Q: A methionine, set in a helix and sharing its site with isoleucines, alanines and acidic residues, marks the spot on this target, a UrcA family protein from Pseudomonadota. The binder is a nanobody.

Target sequence: MRFSFVLALSSALLLQACAPAYENGHLSRFINRERETRDACLRAQARQQDDRASAADTVGRAAAASCNAQNDRLIQAMSTADPSGEAEITEAIRKDATMQATRYVLHQRAYPESSSVPYPQ

Starting binder: DVQLVESGGGVVQPGGSLRLSCVASGYTLSGNPMGWYRQAPGKEREKVAHIRSDGSTSYADSAKGRFTISRDESKNTVYLQMNSLRPEDTAAYYCRAFDKNRLVFYWGQGTLVTVSS

Structure prediction before any mutation:
Amino acid sequence: MRFSFVLALSSALLLQACAPAYENGHLSRFINRERETRDACLRAQARQQDDRASAADTVGRAAAASCNAQNDRLIQAMSTADPSGEAEITEAIRKDATMQATRYVLHQRAYPESSSVPYPQ
Amino acid sequence: DVQLVESGGGVVQPGGSLRLSCVASGYTLSGNPMGWYRQAPGKEREKVAHIRSDGSTSYADSAKGRFTISRDESKNTVYLQMNSLRPEDTAAYYCRAFDKNRLVFYWGQGTLVTVSS
Repeated sequence: MRFSFVLALSSALLLQACAPAYENGHLSRFINRERETRDACLRAQARQQDDRASAADTVGRAAAASCNAQNDRLIQAMSTADPSGEAEITEAIRKDATMQATRYVLHQRAYPESSSVPYPQ
Repeated sequence: DVQLVESGGGVVQPGGSLRLSCVASGYTLSGNPMGWYRQAPGKEREKVAHIRSDGSTSYADSAKGRFTISRDESKNTVYLQMNSLRPEDTAAYYCRAFDKNRLVFYWGQGTLVTVSS
């Protein structure tokens, strides 16, 4: 390291809290925005598609399928932070979309007047 | 909170070996994928090795046959055994975890590897 780049040590000191850096850093804000956009789609589709008669996981899978474009953007954002391209990461993100959509179905059935608010206790 | 701490870096002659360790706390390695990445000065961070939830592995072409990723779940630790080291392997080496439940990556602070005569 050259002295001039060492004297820009303020940048290196910013790395001292680096363990959660991608979770809380500039890449984490990008990923968090895409996750929020995907989750908004899931909530909307879970509400729109719920017939209140089908099993919650059946509605959840259908809602998640209707949000494939948003989920693919989240996958793409995560791939920027992880160039491995591993299918396991993609599978985890897709499984999560179905799980979250199913949770939104269950929540809105249980709390119809508060369905715009995440799980009350 | 999640913390990954790398160790085992240092200065080594070409042809030498190093073993890097990454100890995790606040995060259980069992059932989650882990990887090793490296970043040389002025270059982008690149994959070196990856270990999946089922224990299967993959390697960058530059690492195949020389490097081995493994984990010891009882110590919540992942390793990178580096053999036949070359000057081109000189970099900061980073451990990365993927949390399947939160859909986030965690990175360690890095450990420096220098391969020079």

How do they meet?

A: The structures and binding effects here are all computed predictions, with no experimental measurement behind them. Numbering is sequential along each chain, without an antibody scheme. The binder's CDR3 loop covers that methionine, target M78, and nearby I89, A92 and I93, while CDR2 faces target E86 and E88. Each trial makes swaps in the best binder so far, the incumbent.

Q: Consider V to S at position 104, in CDR3. Does it raise, lower or preserve binding?

A: It roughly preserves predicted binding. The valine only grazes target R35 and M78. Serine rests against target H26 and hydrogen bonds to its backbone, while binder K47 loses its packing on target S84. These changes may offset each other. The starting design remains the incumbent.

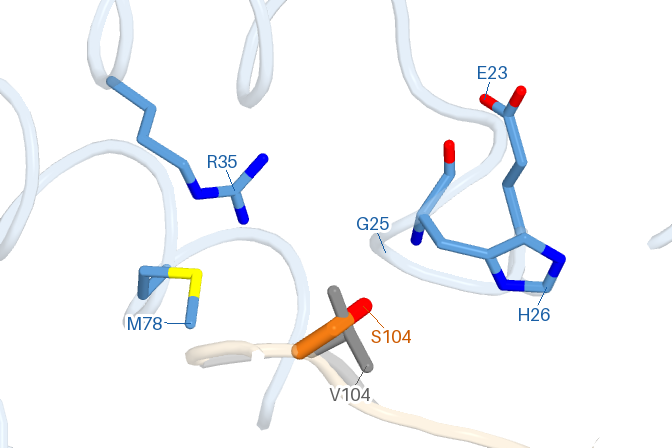
V to S at position 104 near target H26, R35 and M78, with the old side chain gray, the new one orange and target residues blue. Here and below, any dashes link polar atoms that lie close in one sampled model; the description keeps to bonds found in a majority of the models.

Q: Is F to M at position 98, also in CDR3, worth making?

A: Probably not; binding is predicted to fall sharply. Binder F98 lies against target M78, I89 and A92, and with methionine no reliable complex emerges. A flexible chain, though hydrophobic, probably cannot replace the flat ring. F98 stays.

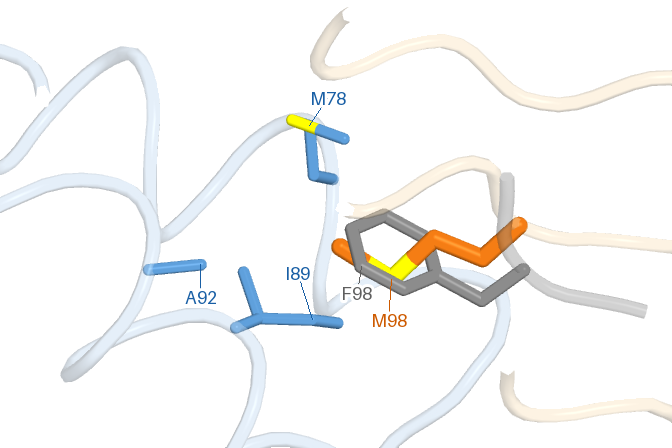
F to M at position 98, with target M78, I89 and A92.

Q: Does binding survive N to Q at position 32 together with L to P at position 103?

A: Yes, and it is predicted to improve. Neither residue at CDR1 position 32 touches the target consistently. In CDR3, P103 keeps leucine's backbone hydrogen bond to target R35 and its packing on I93 and D96, and adds A92. The pose shifts: binder F105 reaches target I31, while binder K47 and H50 leave target E86 and binder Y37 leaves target P83. Proline may stiffen the loop usefully, though neither swap is tested alone. Both enter the incumbent.

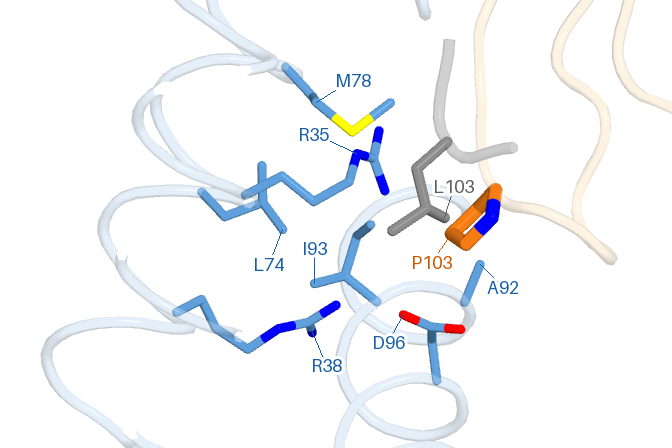
L to P at position 103, with target R35, A92, I93 and D96.

Q: What happens to affinity when F to M at position 98 is introduced into this new incumbent?

A: Predicted affinity falls steeply. The phenylalanine still covers target M78, I89 and A92, and methionine again leaves the pose uncertain. The altered loop does not compensate, and the swap is dropped.

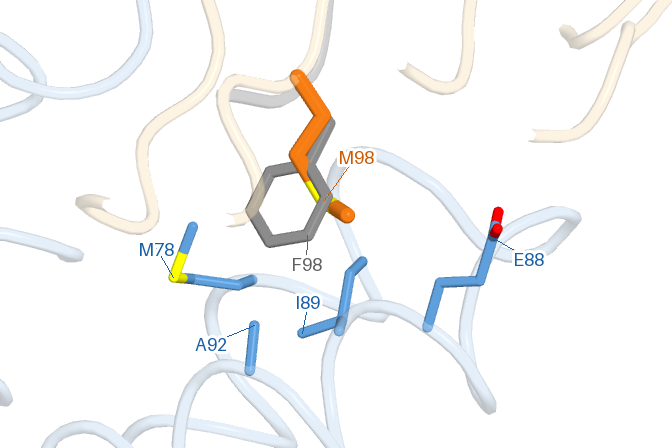
F to M at position 98, laid onto the earlier pose beside target M78, I89 and A92.

Q: Consider S to K at position 53 with F to M at position 98. Is binding raised, lowered or preserved?

A: Greatly lowered, the prediction says. Binder S53, in CDR2, hydrogen bonds to target E88 through both backbone and side chain. Lysine might suit that acid, but no dependable pose shows whether it does, and the methionine is enough to account for the loss. Neither is kept.

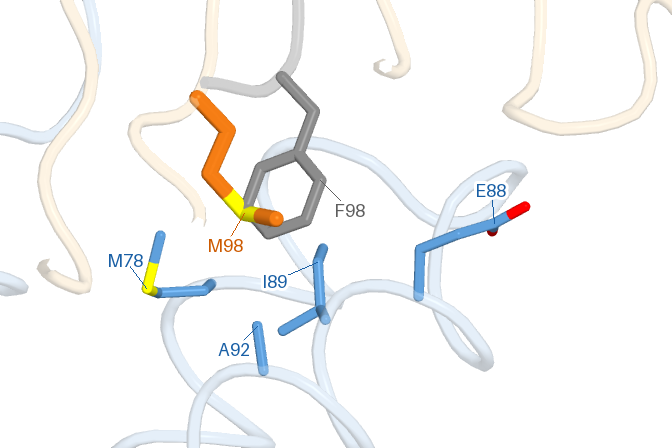
F to M at position 98, with target M78, E88, I89 and A92.

Q: How about S to R at position 53 with F to W at position 105? Worth it?

A: Probably not; a large drop in binding is predicted, with no trustworthy pose. Binder F105, in CDR3, sits against target I31, M78 and I89. Tryptophan may be too bulky there, or arginine may disrupt serine's bonds to target E88. The two cannot be separated, and the incumbent stands.

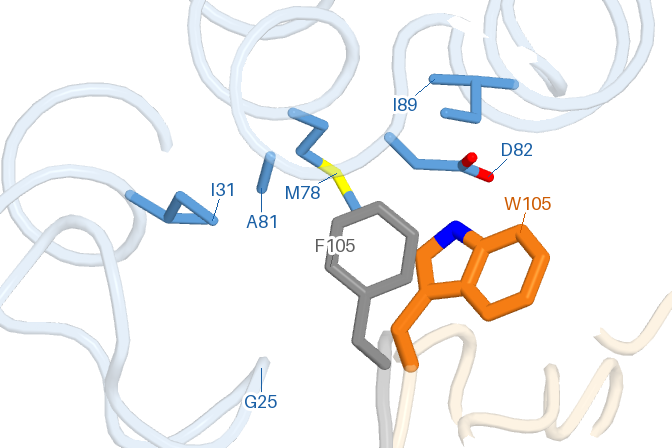
F to W at position 105, laid onto the earlier pose near target I31, M78 and I89.

Q: Does binding survive F to W at position 98 and Y to F at position 106 intact?

A: No, it is predicted to weaken severely, and the binder has no clear placement. Its Y106, in CDR3, makes no lasting contact, so suspicion falls on the tryptophan, which may fit poorly among target M78, I89 and A92. Both are discarded.

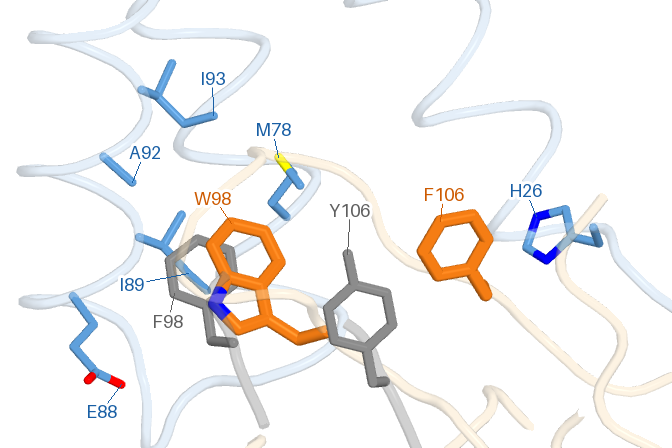
F to W at position 98 and Y to F at position 106, with target H26, M78, I89 and A92.

Q: What happens to affinity with F to E at position 98 and P to I at position 103?

A: Computed affinity plunges, and the pose is unresolved. Glutamate brings a charge to where the ring meets nonpolar target side chains, and isoleucine removes proline's backbone constraint near target R35. Either could hurt, and neither carries forward.

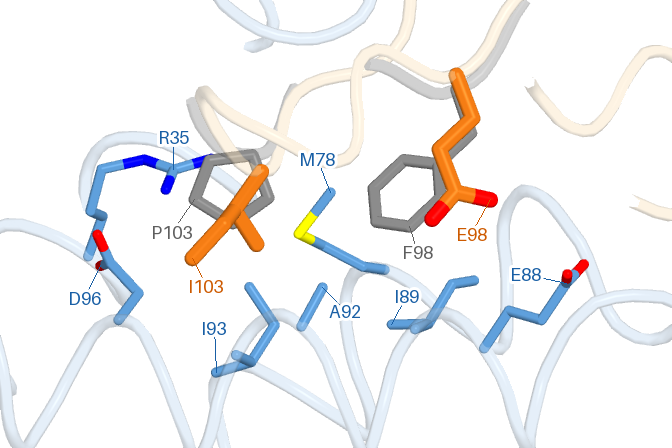
F to E at position 98 and P to I at position 103, laid onto the earlier pose near target R35, M78 and I89.

Q: Consider R to K at position 96, in CDR3. Does it raise, lower or preserve binding?

A: It raises predicted binding. Arginine forms a salt bridge with target D82. Lysine gives up that bridge but still lies against D82, and it hydrogen bonds to the backbone of target A81. Its smaller charged tip may fit this spot better. K96 joins the incumbent.

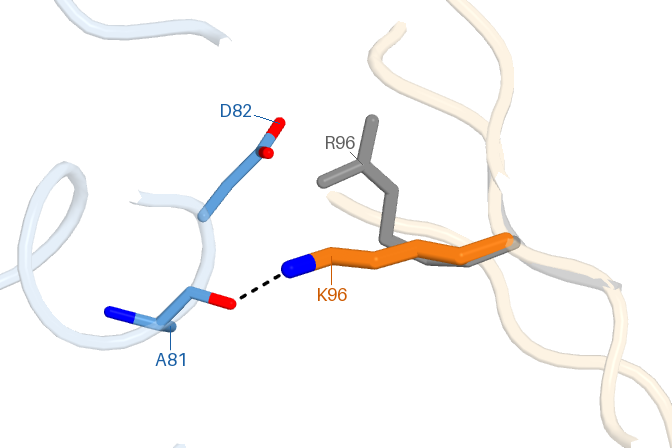
R to K at position 96 by target A81 and D82, with the old binder laid onto the new pose.

Q: Is F to M at position 105 worthwhile?

A: Probably not; binding is expected to fall a long way. Binder F105 now spans target I31, M78, A81, D82 and I89, and methionine loses both isoleucines. The pose shifts, bringing a backbone hydrogen bond to target G25 and new contacts with H26, while binder K47 loses its bond to target S84. The ring's breadth seems to matter more than those gains. F105 stays.

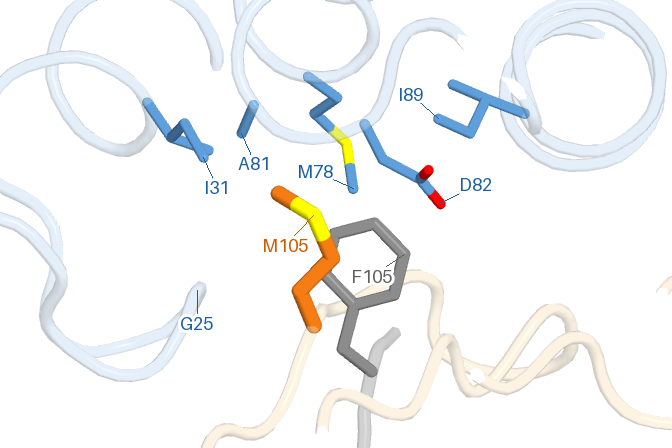
F to M at position 105, with target G25, I31, M78 and I89.

Q: Does binding survive F to Y at position 98?

A: No, it weakens drastically in the prediction, leaving no convincing pose. Tyrosine adds only a hydroxyl, so the space by target M78, I89 and A92 may be too tight or too nonpolar for it. The incumbent is unchanged.

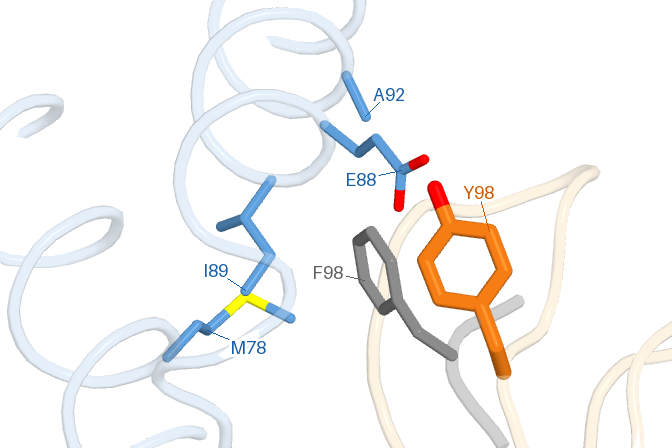
F to Y at position 98, with target M78, I89 and A92.

Q: What happens to affinity when CDR2 takes H to R at position 50 and R to Y at position 52?

A: Predicted affinity rises. Binder H50 rests on target S84; arginine keeps that contact and forms salt bridges with target D82 and E88. Binder R52 only brushes target S84 and E88, whereas tyrosine packs against both and hydrogen bonds to the S84 backbone. The positive charge appears better placed at 50, though the credit belongs to the pair. Both enter the incumbent.

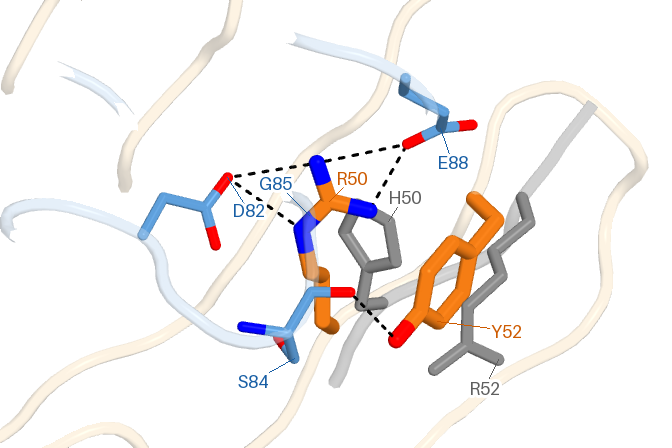
H to R at position 50 and R to Y at position 52, with target D82, S84 and E88.

Q: Consider F to M at position 98 in this background. Is binding raised, lowered or preserved?

A: Heavily lowered, by prediction, again without a reliable pose. The new CDR2 contacts apparently cannot replace the ring's hold on target M78, I89 and A92. F98 remains.

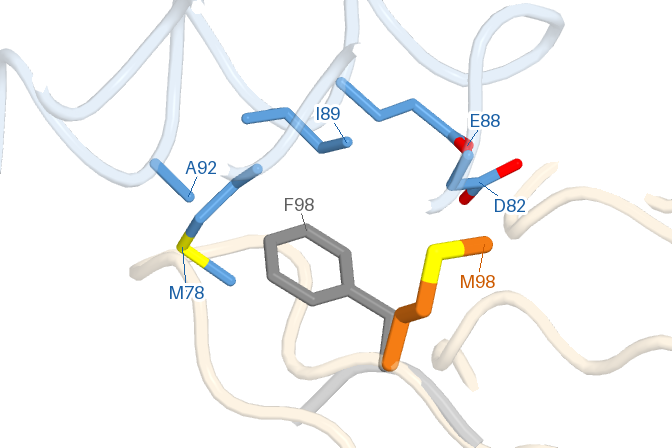
F to M at position 98, laid onto the earlier pose by target M78, I89 and A92.

Q: Is it worth making R to H at position 50 and P to L at position 103?

A: Probably not; a steep fall in binding is predicted. Histidine only skims target D82, S84 and E88, so the salt bridges vanish. Leucine keeps proline's contacts, although the pose shifts and binder K100 meets target A92. The lost bridges are the likelier cause, but loop flexibility could contribute. The incumbent holds.

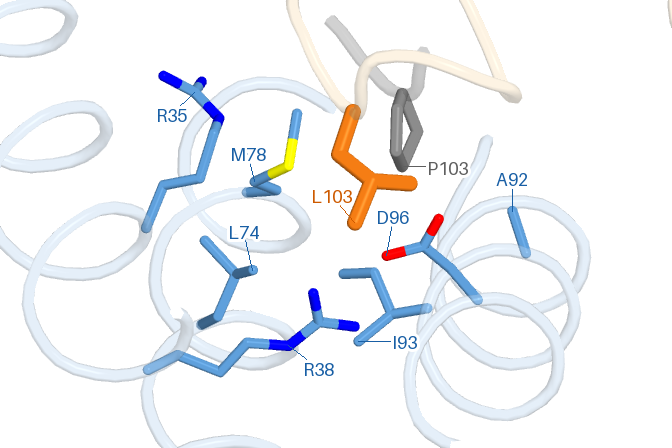
P to L at position 103, with target R35, A92, I93 and D96.

Q: Does binding survive R to Y at position 50 and Y to R at position 52 intact?

A: No, it is predicted to weaken. Binder Y50 hydrogen bonds to target D82 and lies on S84 and G85, but cannot form salt bridges. Binder R52 hardly reaches target S84 or E88. Binder K100 gains a bridge to target E88, while F105 loses target A81. Placement evidently matters, since the same two side chains do worse when exchanged. Neither swap is kept.

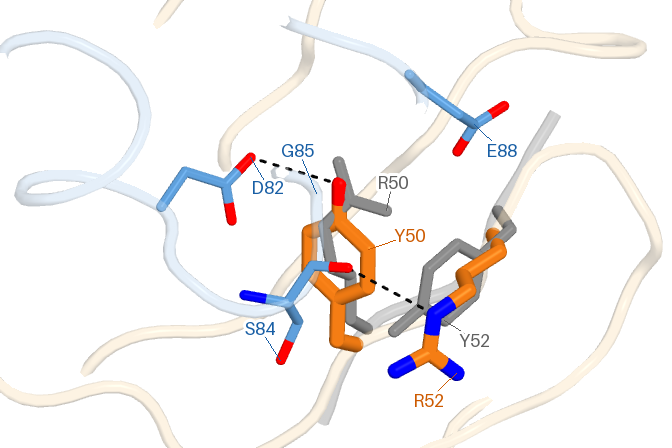
R to Y at position 50 and Y to R at position 52, with target D82, S84, G85 and E88.

Q: What happens to affinity with F to R at position 98 and P to Y at position 103?

A: Modelled affinity falls sharply, and no credible pose remains. Arginine puts a charge by the target's nonpolar M78 and I89, while tyrosine may crowd target A92 and I93. Their separate effects are unknown, and both are dropped.

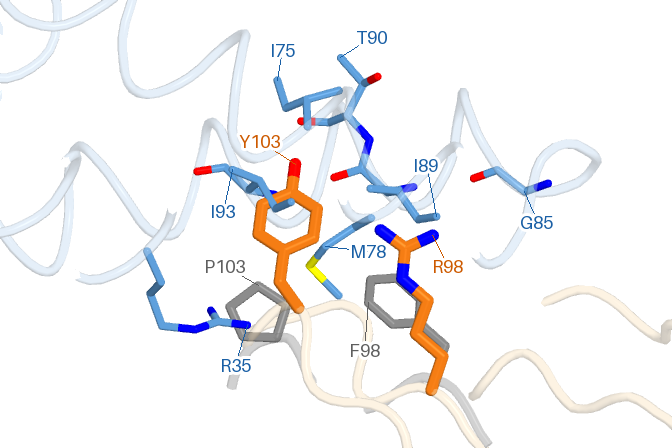
F to R at position 98 and P to Y at position 103, laid onto the earlier pose near target R35, M78, I89 and I93.

Q: Consider R to F at position 102 with F to L at position 105. Do they raise, lower or preserve binding?

A: They lower predicted binding greatly. Position 102, in CDR3, goes from grazing target D96 to no stable contact. Leucine at 105, like methionine, misses target I31 and I89, which makes it the likelier cause. As the pose shifts, binder R50 loses its packing on target D82, and binder K96 its bond to target A81. The incumbent stays.

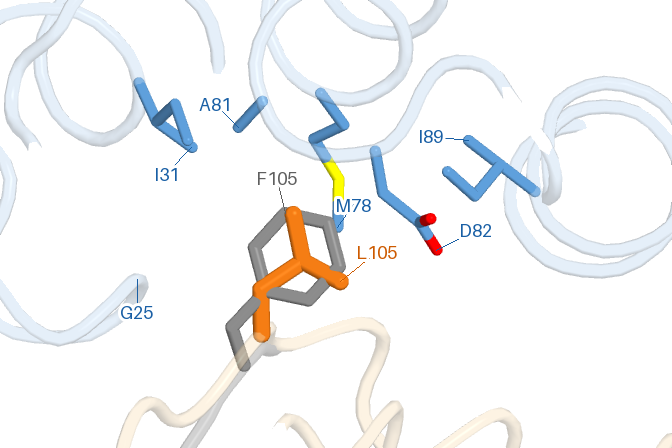
F to L at position 105, with target I31, M78, A81 and I89.

Q: Are Y to S at position 52 and F to L at position 98 worth trying?

A: Probably not; binding is predicted to fall, though less than in the other trials at 98. Serine loses target S84 and scarcely touches E88. Leucine makes only faint contact with target M78 and I89 and loses A92, and the pose shifts. Both smaller side chains seem to leave gaps, and neither is adopted.

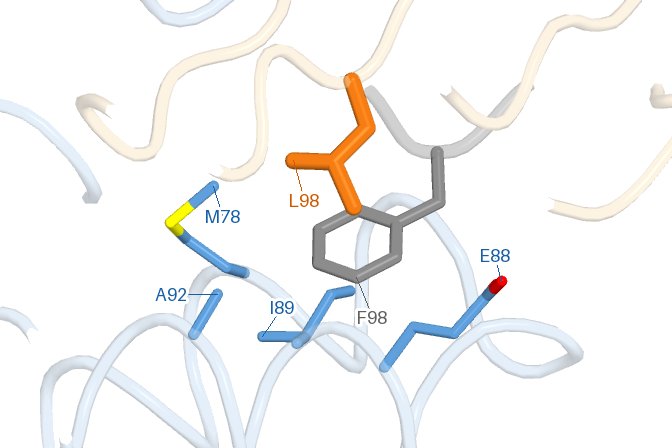
F to L at position 98, with target M78, I89 and A92.

Q: Does binding survive F to H at position 105?

A: No, it is predicted to weaken badly. Histidine keeps target M78, D82 and I89 and gains hydrogen bonds to the backbones of H26 and M78. However, it loses target I31 and A81, and binder K96 loses its bond to A81. A smaller, polar ring probably covers this hydrophobic surface poorly. F105 stays.

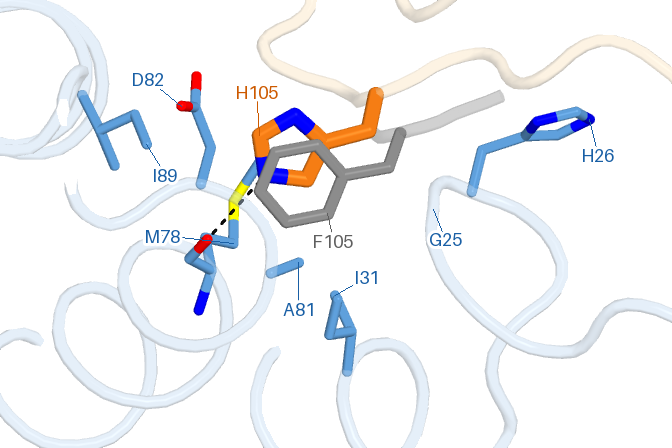
F to H at position 105, with target H26, I31, M78, A81 and I89.

Q: Which design is best overall?

A: The incumbent, carrying Q32, R50, Y52, K96 and P103. It is predicted to bind far better than the start, with a confidently modelled interface.

Final binder: DVQLVESGGGVVQPGGSLRLSCVASGYTLSGQPMGWYRQAPGKEREKVARIYSDGSTSYADSAKGRFTISRDESKNTVYLQMNSLRPEDTAAYYCKAFDKNRPVFYWGQGTLVTVSS

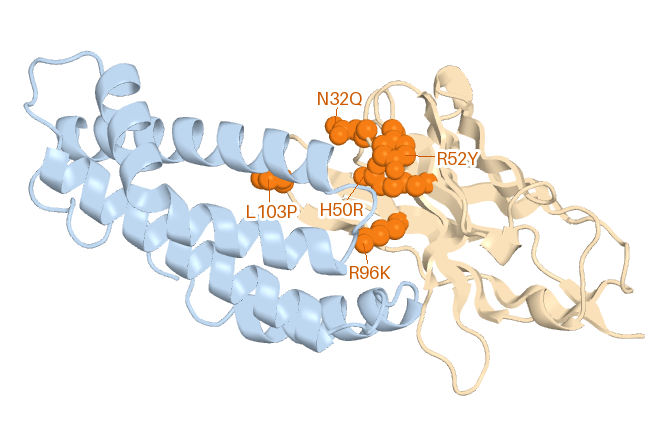
The whole final complex, with the target pale blue, the binder pale orange and side chains that differ from the start as orange spheres.

Q: What does this target want from a binder?

A: The predictions favor phenylalanine at both 98 and 105, covering the hydrophobic surface around target M78 and I89. Beside them, they favor lysine at 96, bonding to the backbone of target A81, and proline at 103, against target A92 and I93, although proline's benefit is never isolated.

On the polar side, they favor arginine at 50, between target D82 and E88, paired with tyrosine at 52 against target S84. Binder S53 keeps its hydrogen bonds to target E88, but its replacements are never tested alone.

They argue against exchanging the side chains at 50 and 52, and against replacing either phenylalanine, even with another hydrophobic or aromatic residue. At 105, extra hydrogen bonds do not make up for the lost packing.